The target is a DUF35 domain-containing protein from Alphaproteobacteria: MKEQQSFAPEFEHFYDYARQGELRFPKCESCGRFHWYPMKRCPHCRSEKIGWGQVRRNGTLFSWTVVRHAFDPAFADRLPYMVGLVEFDDAPGVRFVTNLTGADAEAVHIGMELEPVFAASNDPHPLVTFRPARAVDRA

The starting binder is a nanobody, numbered sequentially along its chain: QVQLQESGGGLVQPGGSLRLSCAASGTFFMLIFMGWYRQAPGKERELVASILLQGLIQYAESVEGRFTISRDNVKNTLYLQMNSLKPEDTAMYYCRDELAGSWGQGTQVTVSS

The predicted pose of the binder on its target:
């Protein structure tokens, strides 16, 4: 059923950690700065010594949007859905792009505390999503 | 707003290769959830390849193994590498920002039989 899915090879370590329930982002071993997306060379100092720093705290919502239209029917079953940029105190500079779940659009706000949800083995994607750290009333 | 400009189309013989580019400019959602579509004369526009959140990639069955989607975050450019081209790949090719719902203007690919 899934045979047409793959992922970009630079995400391999991200996925390996996420399957263990660990959220990690690229962290340069030379300058110590985090970045997103994964890449071969640090965007800050150009070093090729890239490690993976673990985030252990909840994130905060930096920005978000609601997707209400899809051209291809393959994406229509997910409408409407939210995509957010999530920041982390323990990974400064990362703005992680993912789906926001567990609340309607009217219940979220910039600065809201978010917790990660790691996909079960049978979820198609994305592997890591975020939801409000506290339950919110639905509108 | 996201603005998209495709390039790299042209005329090629069967079995040949082309690399399409989609240059993006705009807001913080650039290249996050992107798709390549194509439309042949008299047919509906169809999804060819997409990059989903967190690096997931999907291909239409008709192009899997022959086409490769990729992006360059430094250049803010989405690519479609098309190998082993067939006459049925002849179409106008479009890139789309799936979050914004924006289309590029398209680039023509013609594979002569």
């Amino acid at each position: 059923m899934k045979e047409q899915q793959s992922f970009a090879p630079e995400f391999e370590h991200f996925y390996d950690y996420a399957r263990q329930g660990e959220l990690r982002f690229p962290k340069c071993e030379s300058c110590g700065r985090f970045h997103w997306y994964p890449m071969k060379r640090c965007p800050h100092c150009r070093s090729e010594k890239i490690g993976w720093g673990q985030v252990r705290r909840n994130g905060t919502l930096f920005s978000w949007t609601v997707v209400r239209h899809a051209f291809d029917p393959a994406f229509a079953d997910r409408l409407p859905y939210m995509v957010g940029l999530v920041e982390f105190d323990d990974a400064p500079g990362v703005r992680f792009v993912t789906n926001l779940t567990g609340a309607d659009a009217e219940a979220v706000h910039i600065g809201m505390e978010l917790e990660p949800v790691f996909a079960a083995s049978n979820d198609p994607h994305p592997l890591v999503t975020f939801r409000p750290a506290r339950a919110v009333d639905r509108a | 707003q996201v603005q998209l400009q495709e390039s790299g189309g042209g005329l090629v013989q069967p079995g040949g290769s082309l690399r399409l580019s989609c240059a993006a400019s705009g807001t913080f959602f650039m290249l996050i959830f992107m798709g390549w579509y194509r439309q042949a004369p008299g047919k509906e526009r169809e999804l060819v390849a997409s990059i989903l959140l967190q690096g997931l990639i999907q291909y239409a069955e008709s192009v899997e193994g022959r086409f490769t989607i990729s992006r360059d975050n430094v250049k803010n450019t989405l690519y479609l590498q098309m190998n082993s081209l067939k006459p049925e790949d002849t179409a106008m090719y479009y890139c789309r920002d799936e979050l914004a719902g924006s289309w590029g203007q398209g680039t023509q690919v013609t594979v002569s039989s």

All structures and binding outcomes here are computed predictions, not assay results.

The binder's L53, in CDR2, rests against target T98 and P126. Does L53R damage predicted binding? It does, severely. The mutant has no reliable pose, perhaps because a long, charged side chain suits this largely nonpolar spot poorly. The starting design remains the template, the best design so far and the basis for each mutant.

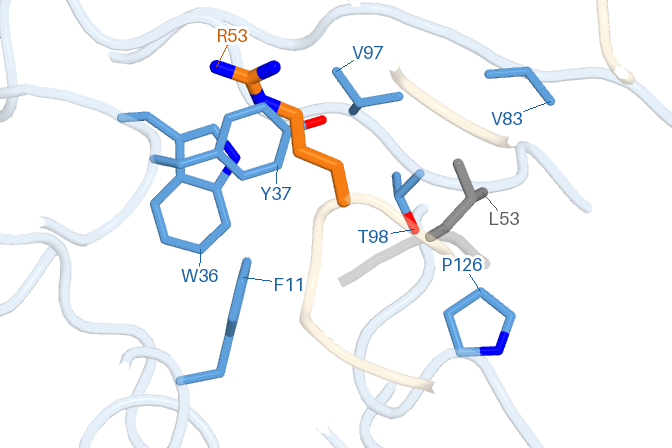
L53R overlaid on the earlier pose, with the old side chain gray, the new one orange and target residues, including V97, T98 and P126, blue. Only one of the repeated predictions is pictured each time, with dashes for its possible hydrogen bonds; the text goes by what most predictions agree on, which may be fewer bonds.

Also in CDR2, L52 touches target F75 and H125, while I57 pairs its backbone with target S6 and touches A8. Should L52N with I57V raise or lower affinity? It is expected to lower it sharply. No dependable pose emerges. Making position 52 polar may spoil an aromatic contact, but either mutation could be responsible.

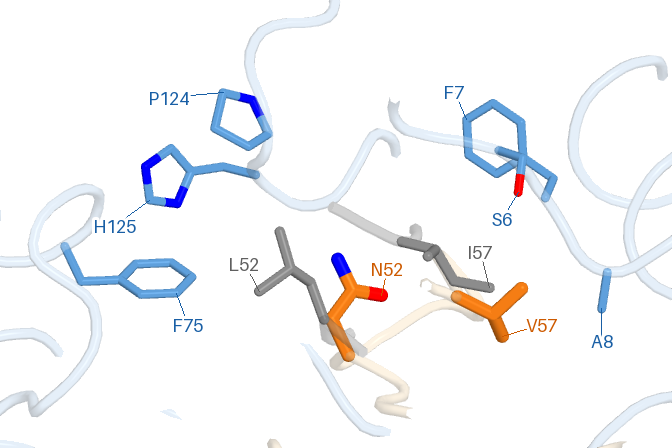
L52N and I57V with target S6, A8, F75 and H125.

Does I57L alone, at that same contact with target S6 and A8, make a stronger or weaker binder? Stronger, by prediction. L57 keeps both interactions and also reaches target F7, suggesting that leucine's shape fits better along this strand. I57L enters the template.

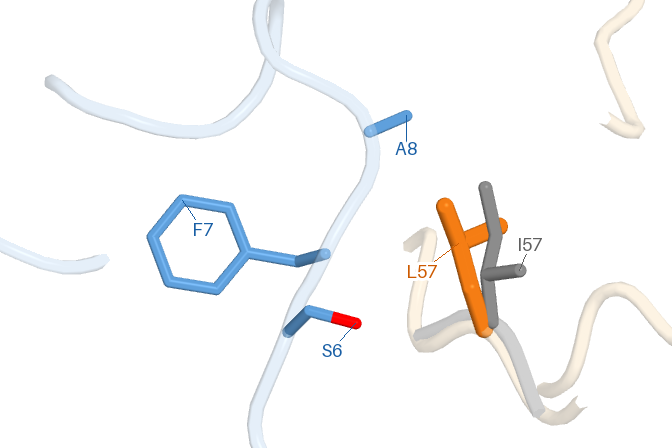
I57L beside target S6, F7 and A8.

The binder's L52 leans on target F75, and its CDR2 neighbor Q54 hydrogen-bonds with target Y15, T98 and the backbone of V97 and V128. Does L52I with Q54P harm binding? Yes, predicted binding suffers badly, and the mutant cannot be placed with confidence. Proline lacks glutamine's amide and constrains the backbone, a plausible cause, though L52I may contribute.

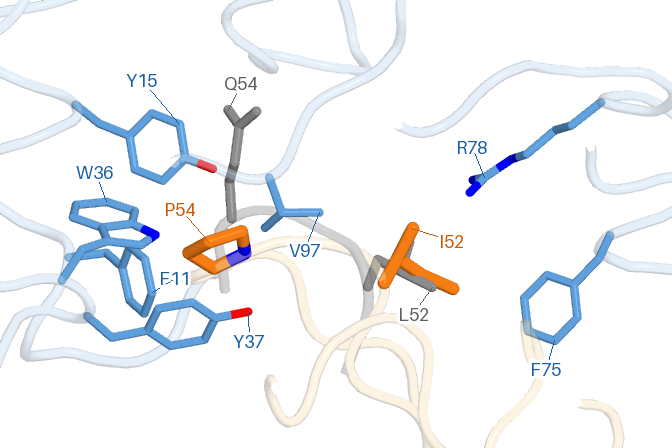
L52I and Q54P overlaid on the earlier pose, near target Y15, F75 and V97.

In CDR1, F29 touches target L85. Is F29I expected to enhance or reduce affinity? Neither. I29 makes no lasting target contact, so the ring seems to add little in this template, which keeps F29.

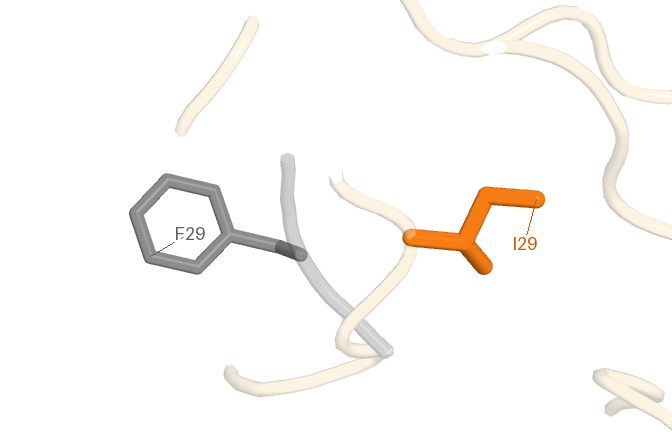
F29I, with the old binder overlaid on the new pose and no target residue close enough to draw.

Another CDR1 residue, I32, sits against target V97. Is the I32V mutant stronger or weaker than the template? It is predicted to be stronger. V32 still meets V97, and the binder's F29 gains contact with target W64, T65 and V83. The smaller side chain may let the loop settle closer. I32V is carried forward.

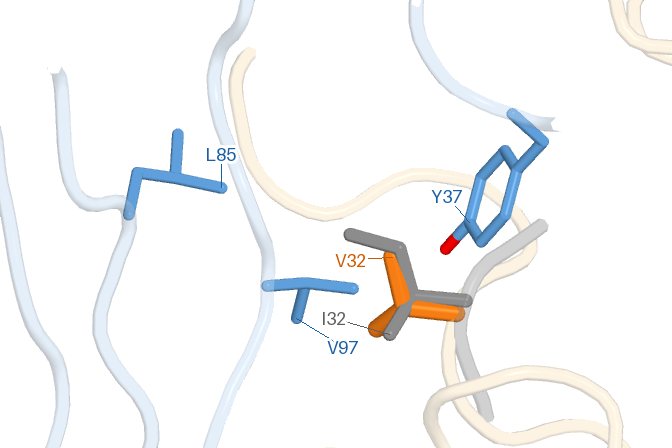
I32V with target Y37, L85 and V97.

A100, in CDR3, has no persistent contact with the target. Does A100S hurt binding? No, predicted binding holds steady. Serine makes no stable contact either, which probably explains the indifference. The template is unchanged.

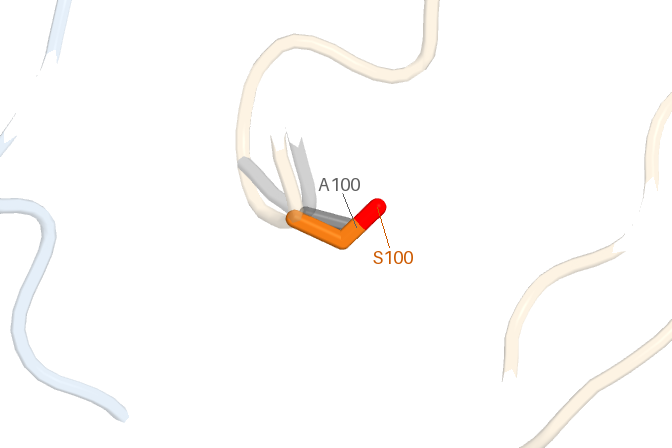
A100S, with no target residue near enough to draw.

The binder's L53 now lies against target V83 and T98. Would L53S enhance or reduce affinity? A large reduction is expected. S53 touches target V97 and hydrogen-bonds to its backbone, but the binder's F29 loses target W64, T65 and V83. Taken with L53R, this suggests that position 53 needs nonpolar bulk more than a hydrogen bond.

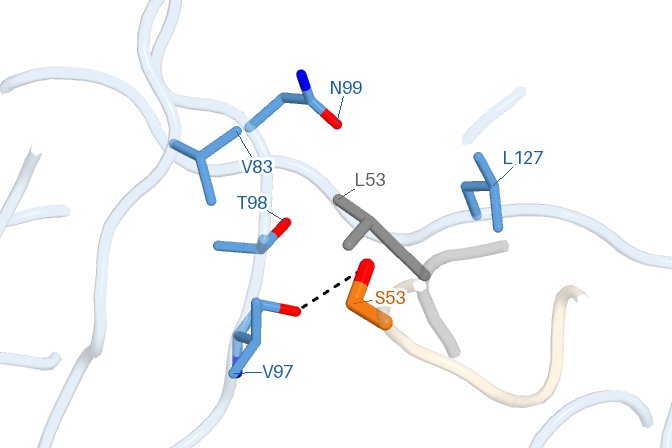
L53S with target V83, V97 and T98.

The binder's F29 spans target S63 to T65 and V83 to L85, while Q54 bonds with target Y15, V97, T98 and V128. Is F29L with Q54R stronger or weaker? Far weaker in the prediction, with no trustworthy pose. Arginine may be too long to reproduce glutamine's bonds, although the loss of the ring could matter too.

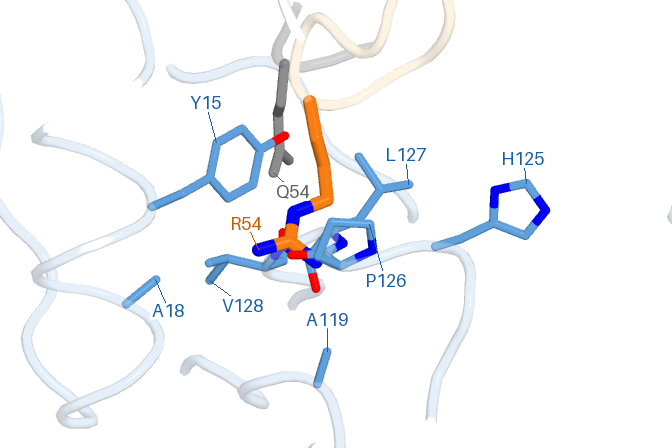
Q54R overlaid on the earlier pose, near target Y15, P126, L127 and V128.

Besides making those bonds, the binder's Q54 nestles against target F96 and L127. Does Q54I alone damage binding? It does; predicted binding falls steeply, and no convincing pose is found. Isoleucine's side chain cannot hydrogen-bond, so nonpolar contact apparently cannot replace the amide.

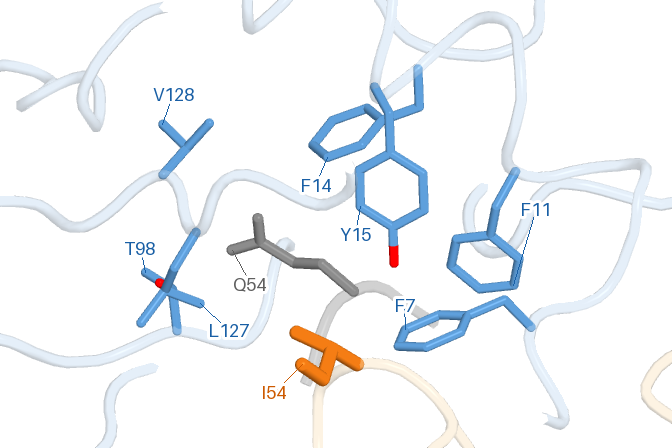
Q54I among target Y15, T98, L127 and V128.

The binder's F28 touches target F62, F29 covers the target strands around W64 and G84, L56 meets target Y15, P126 and L127, and L99 in CDR3 meets target V83. Should combining F28I, F29Y, L56I and L99W raise or lower affinity? It is expected to lower it greatly. I28 loses contact, Y29 retains only target L85, and I56 lies on target Q5, F7 and L127. W99 takes over the patch F29 covered, so tryptophan may crowd out CDR1, but no mutation is isolated here.

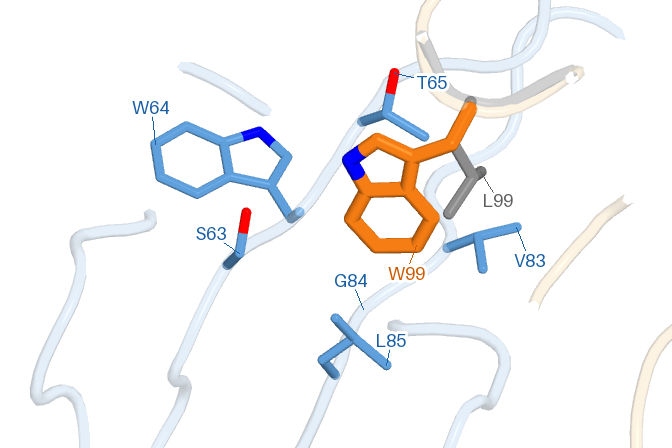
L99W with target S63 to T65 and V83 to L85, the old binder overlaid on the new pose.

In the template, F28 meets target F62, Q58 in CDR2 grazes target F75, R96 in CDR3 rests on target F71, and A100 has no steady partner. Is a mutant with F28D, Q58K, R96I and A100S stronger or weaker? It is modelled as stronger. K58 forms salt bridges with target E3 and D72, I96 stays on target F71, D28 only brushes target S63 and L85, and S100 remains free. The binder's Y37 and E98 also gain hydrogen bonds to the target backbone at D72 and F71, respectively. Charge pairing is a likely contributor, though the credit cannot be divided. All four join the template.

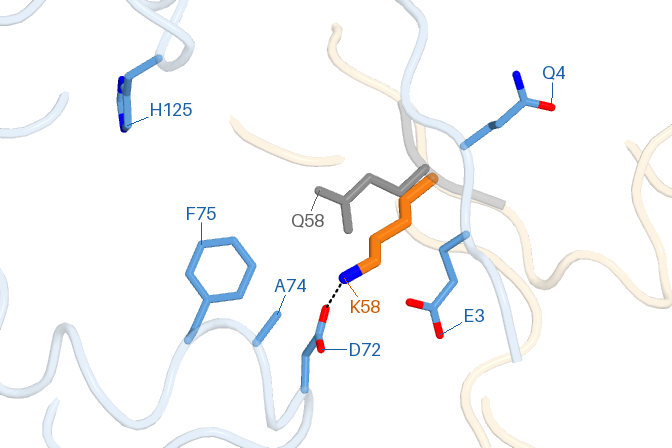
Q58K with target E3, D72 and F75.

The binder's L56 touches target Y15, P126 and L127, K58 bridges target E3 and D72, I96 meets target F71, and E98 bonds to the target backbone at F71 and D72. Do L56R, K58R, I96R and E98G together impair binding? No, predicted binding is about level. R56 touches target F7 and L127 and bonds to the backbone of H125, R58 bridges only to target D72, and R96 and G98 just skim target F71. New contacts, including the binder's M30 with target W36 and V97, may offset the losses. The template stands.

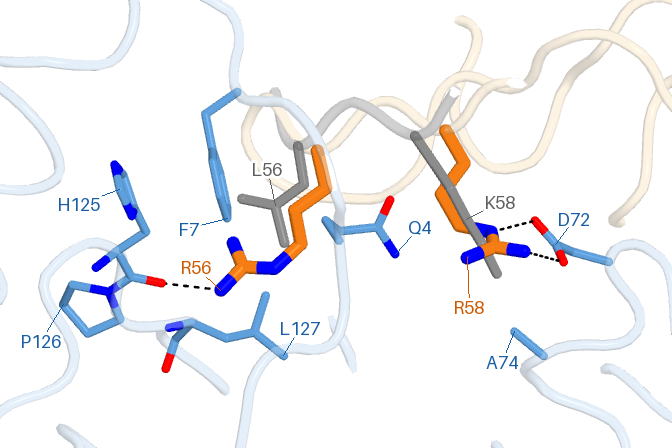
L56R and K58R with target F7, D72, H125 and L127.

The template's L56 thus still meets target Y15, P126 and L127, while Y59, in CDR2, scarcely reaches target K2, E3 and Q4. Would L56V with Y59E enhance or reduce affinity? It is expected to enhance it. V56 rests on target Q5 and H125, and E59 pairs its backbone with target Q4. Longer pairing along the target's N-terminal strand may explain the gain, whichever mutation brings it about. Both are kept.

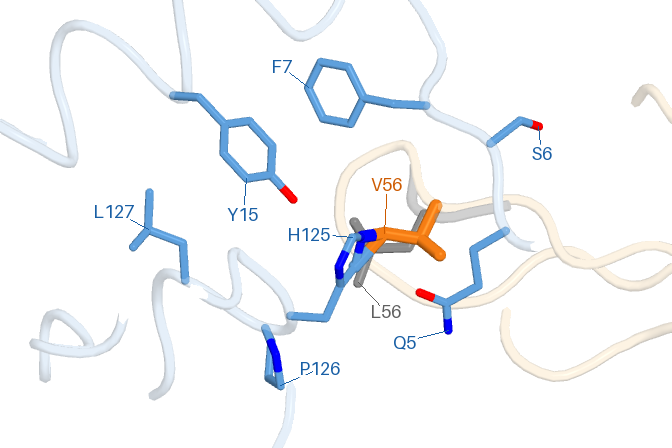
L56V with target Q5, Y15, H125 and L127.

The binder's F29 still covers the target strands around W64 and G84, and G55, in CDR2, pairs its backbone with target A8. Is F29Y with G55N stronger or weaker? Much weaker, by prediction. Y29 holds only target L85, and N55 touches target F11 but loses the backbone bond. The added hydroxyl may fit poorly, the turn may need glycine's flexibility, or both.

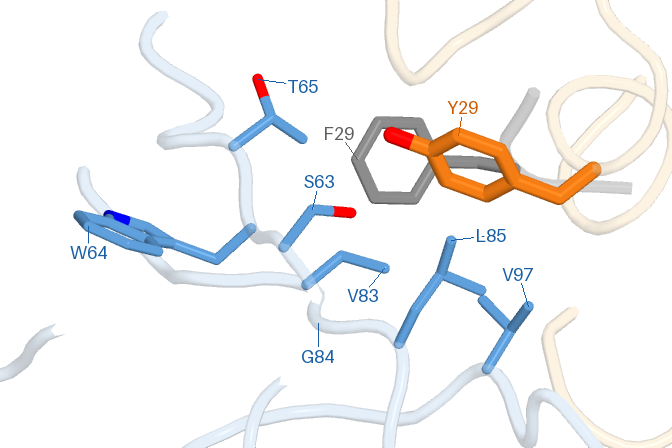
F29Y with target W64, T65, V83 and L85.

The binder's E59 pairs with target Q4 through the backbone. Does E59T damage binding? It doesn't; computed binding is stable. T59 makes the same bond, suggesting that the negative charge is dispensable. The template keeps E59.

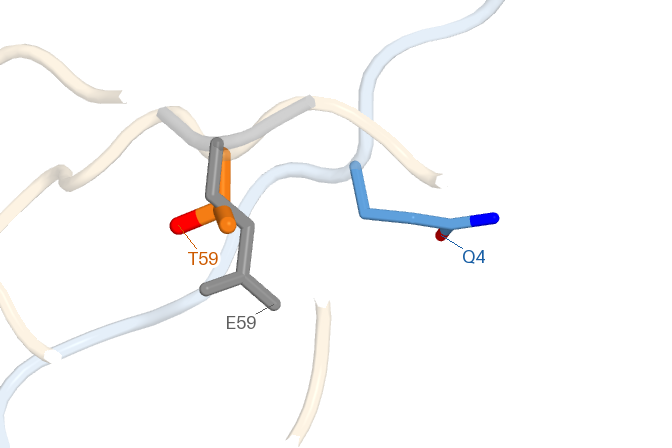
E59T beside target Q4.

The binder's Q54 lies among target F14, Y15, F96 and P126, bonding with Y15, T98 and the backbone of L127 and V128. Is Q54E expected to enhance or reduce affinity? To reduce it, by a wide margin. E54 touches target F11 and Y15 and bonds to Y15, but the other bonds vanish. Glutamate has nearly glutamine's shape, yet it is charged and cannot donate side-chain hydrogen bonds to backbone carbonyls, which probably explains the loss.

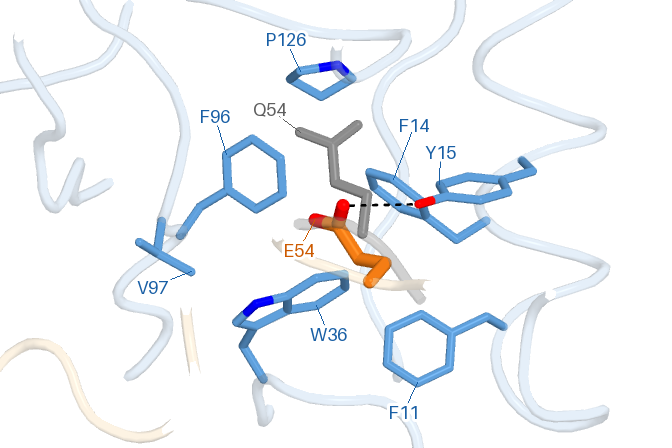
Q54E with target F11, F14, Y15 and F96.

The best design carries F28D, I32V, L56V, I57L, Q58K, Y59E, R96I and A100S, and is predicted to bind far better than the start, with a confidently modelled interface: QVQLQESGGGLVQPGGSLRLSCAASGTDFMLVFMGWYRQAPGKERELVASILLQGVLKEAESVEGRFTISRDNVKNTLYLQMNSLKPEDTAMYYCIDELSGSWGQGTQVTVSS

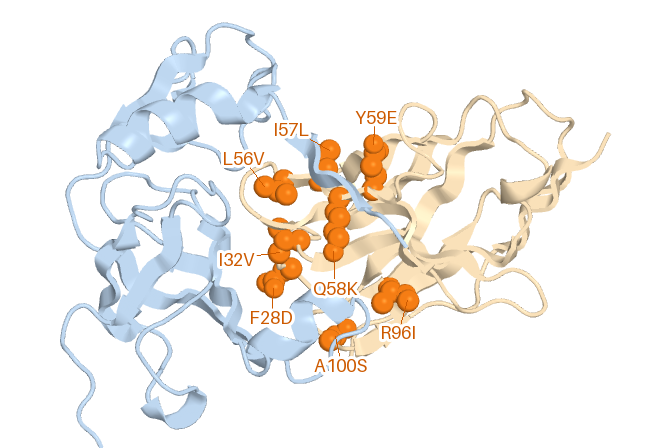
The final complex, with the target pale blue, the binder pale orange and side chains that differ from the start as orange spheres.

Against this target, the predictions favor a binder anchored by CDR2. They favor glutamine at 54, whose neutral amide bonds with target T98 and nearby backbone, and a nonpolar leucine at 53. The binder's G55, L57 and E59 pair backbones with the target's N-terminal stretch, with leucine preferred to isoleucine at 57 and threonine serving about as well as glutamate at 59. A positive side chain at 58 complements target D72, though its benefit is never isolated.

Elsewhere, they favor a small nonpolar valine at 32 against target V97, with the binder's F29 spread over the strands around target W64 and V83. The binder's F33, Y37, L52 and I96 cover target F71 and F75. The clearest things to avoid are arginine or serine at 53 and replacement of Q54, even by glutamate. Mutations at 52 and 55, tyrosine at 29 and tryptophan at 99 also call for caution, although their poor predictions all come in combination with other mutations.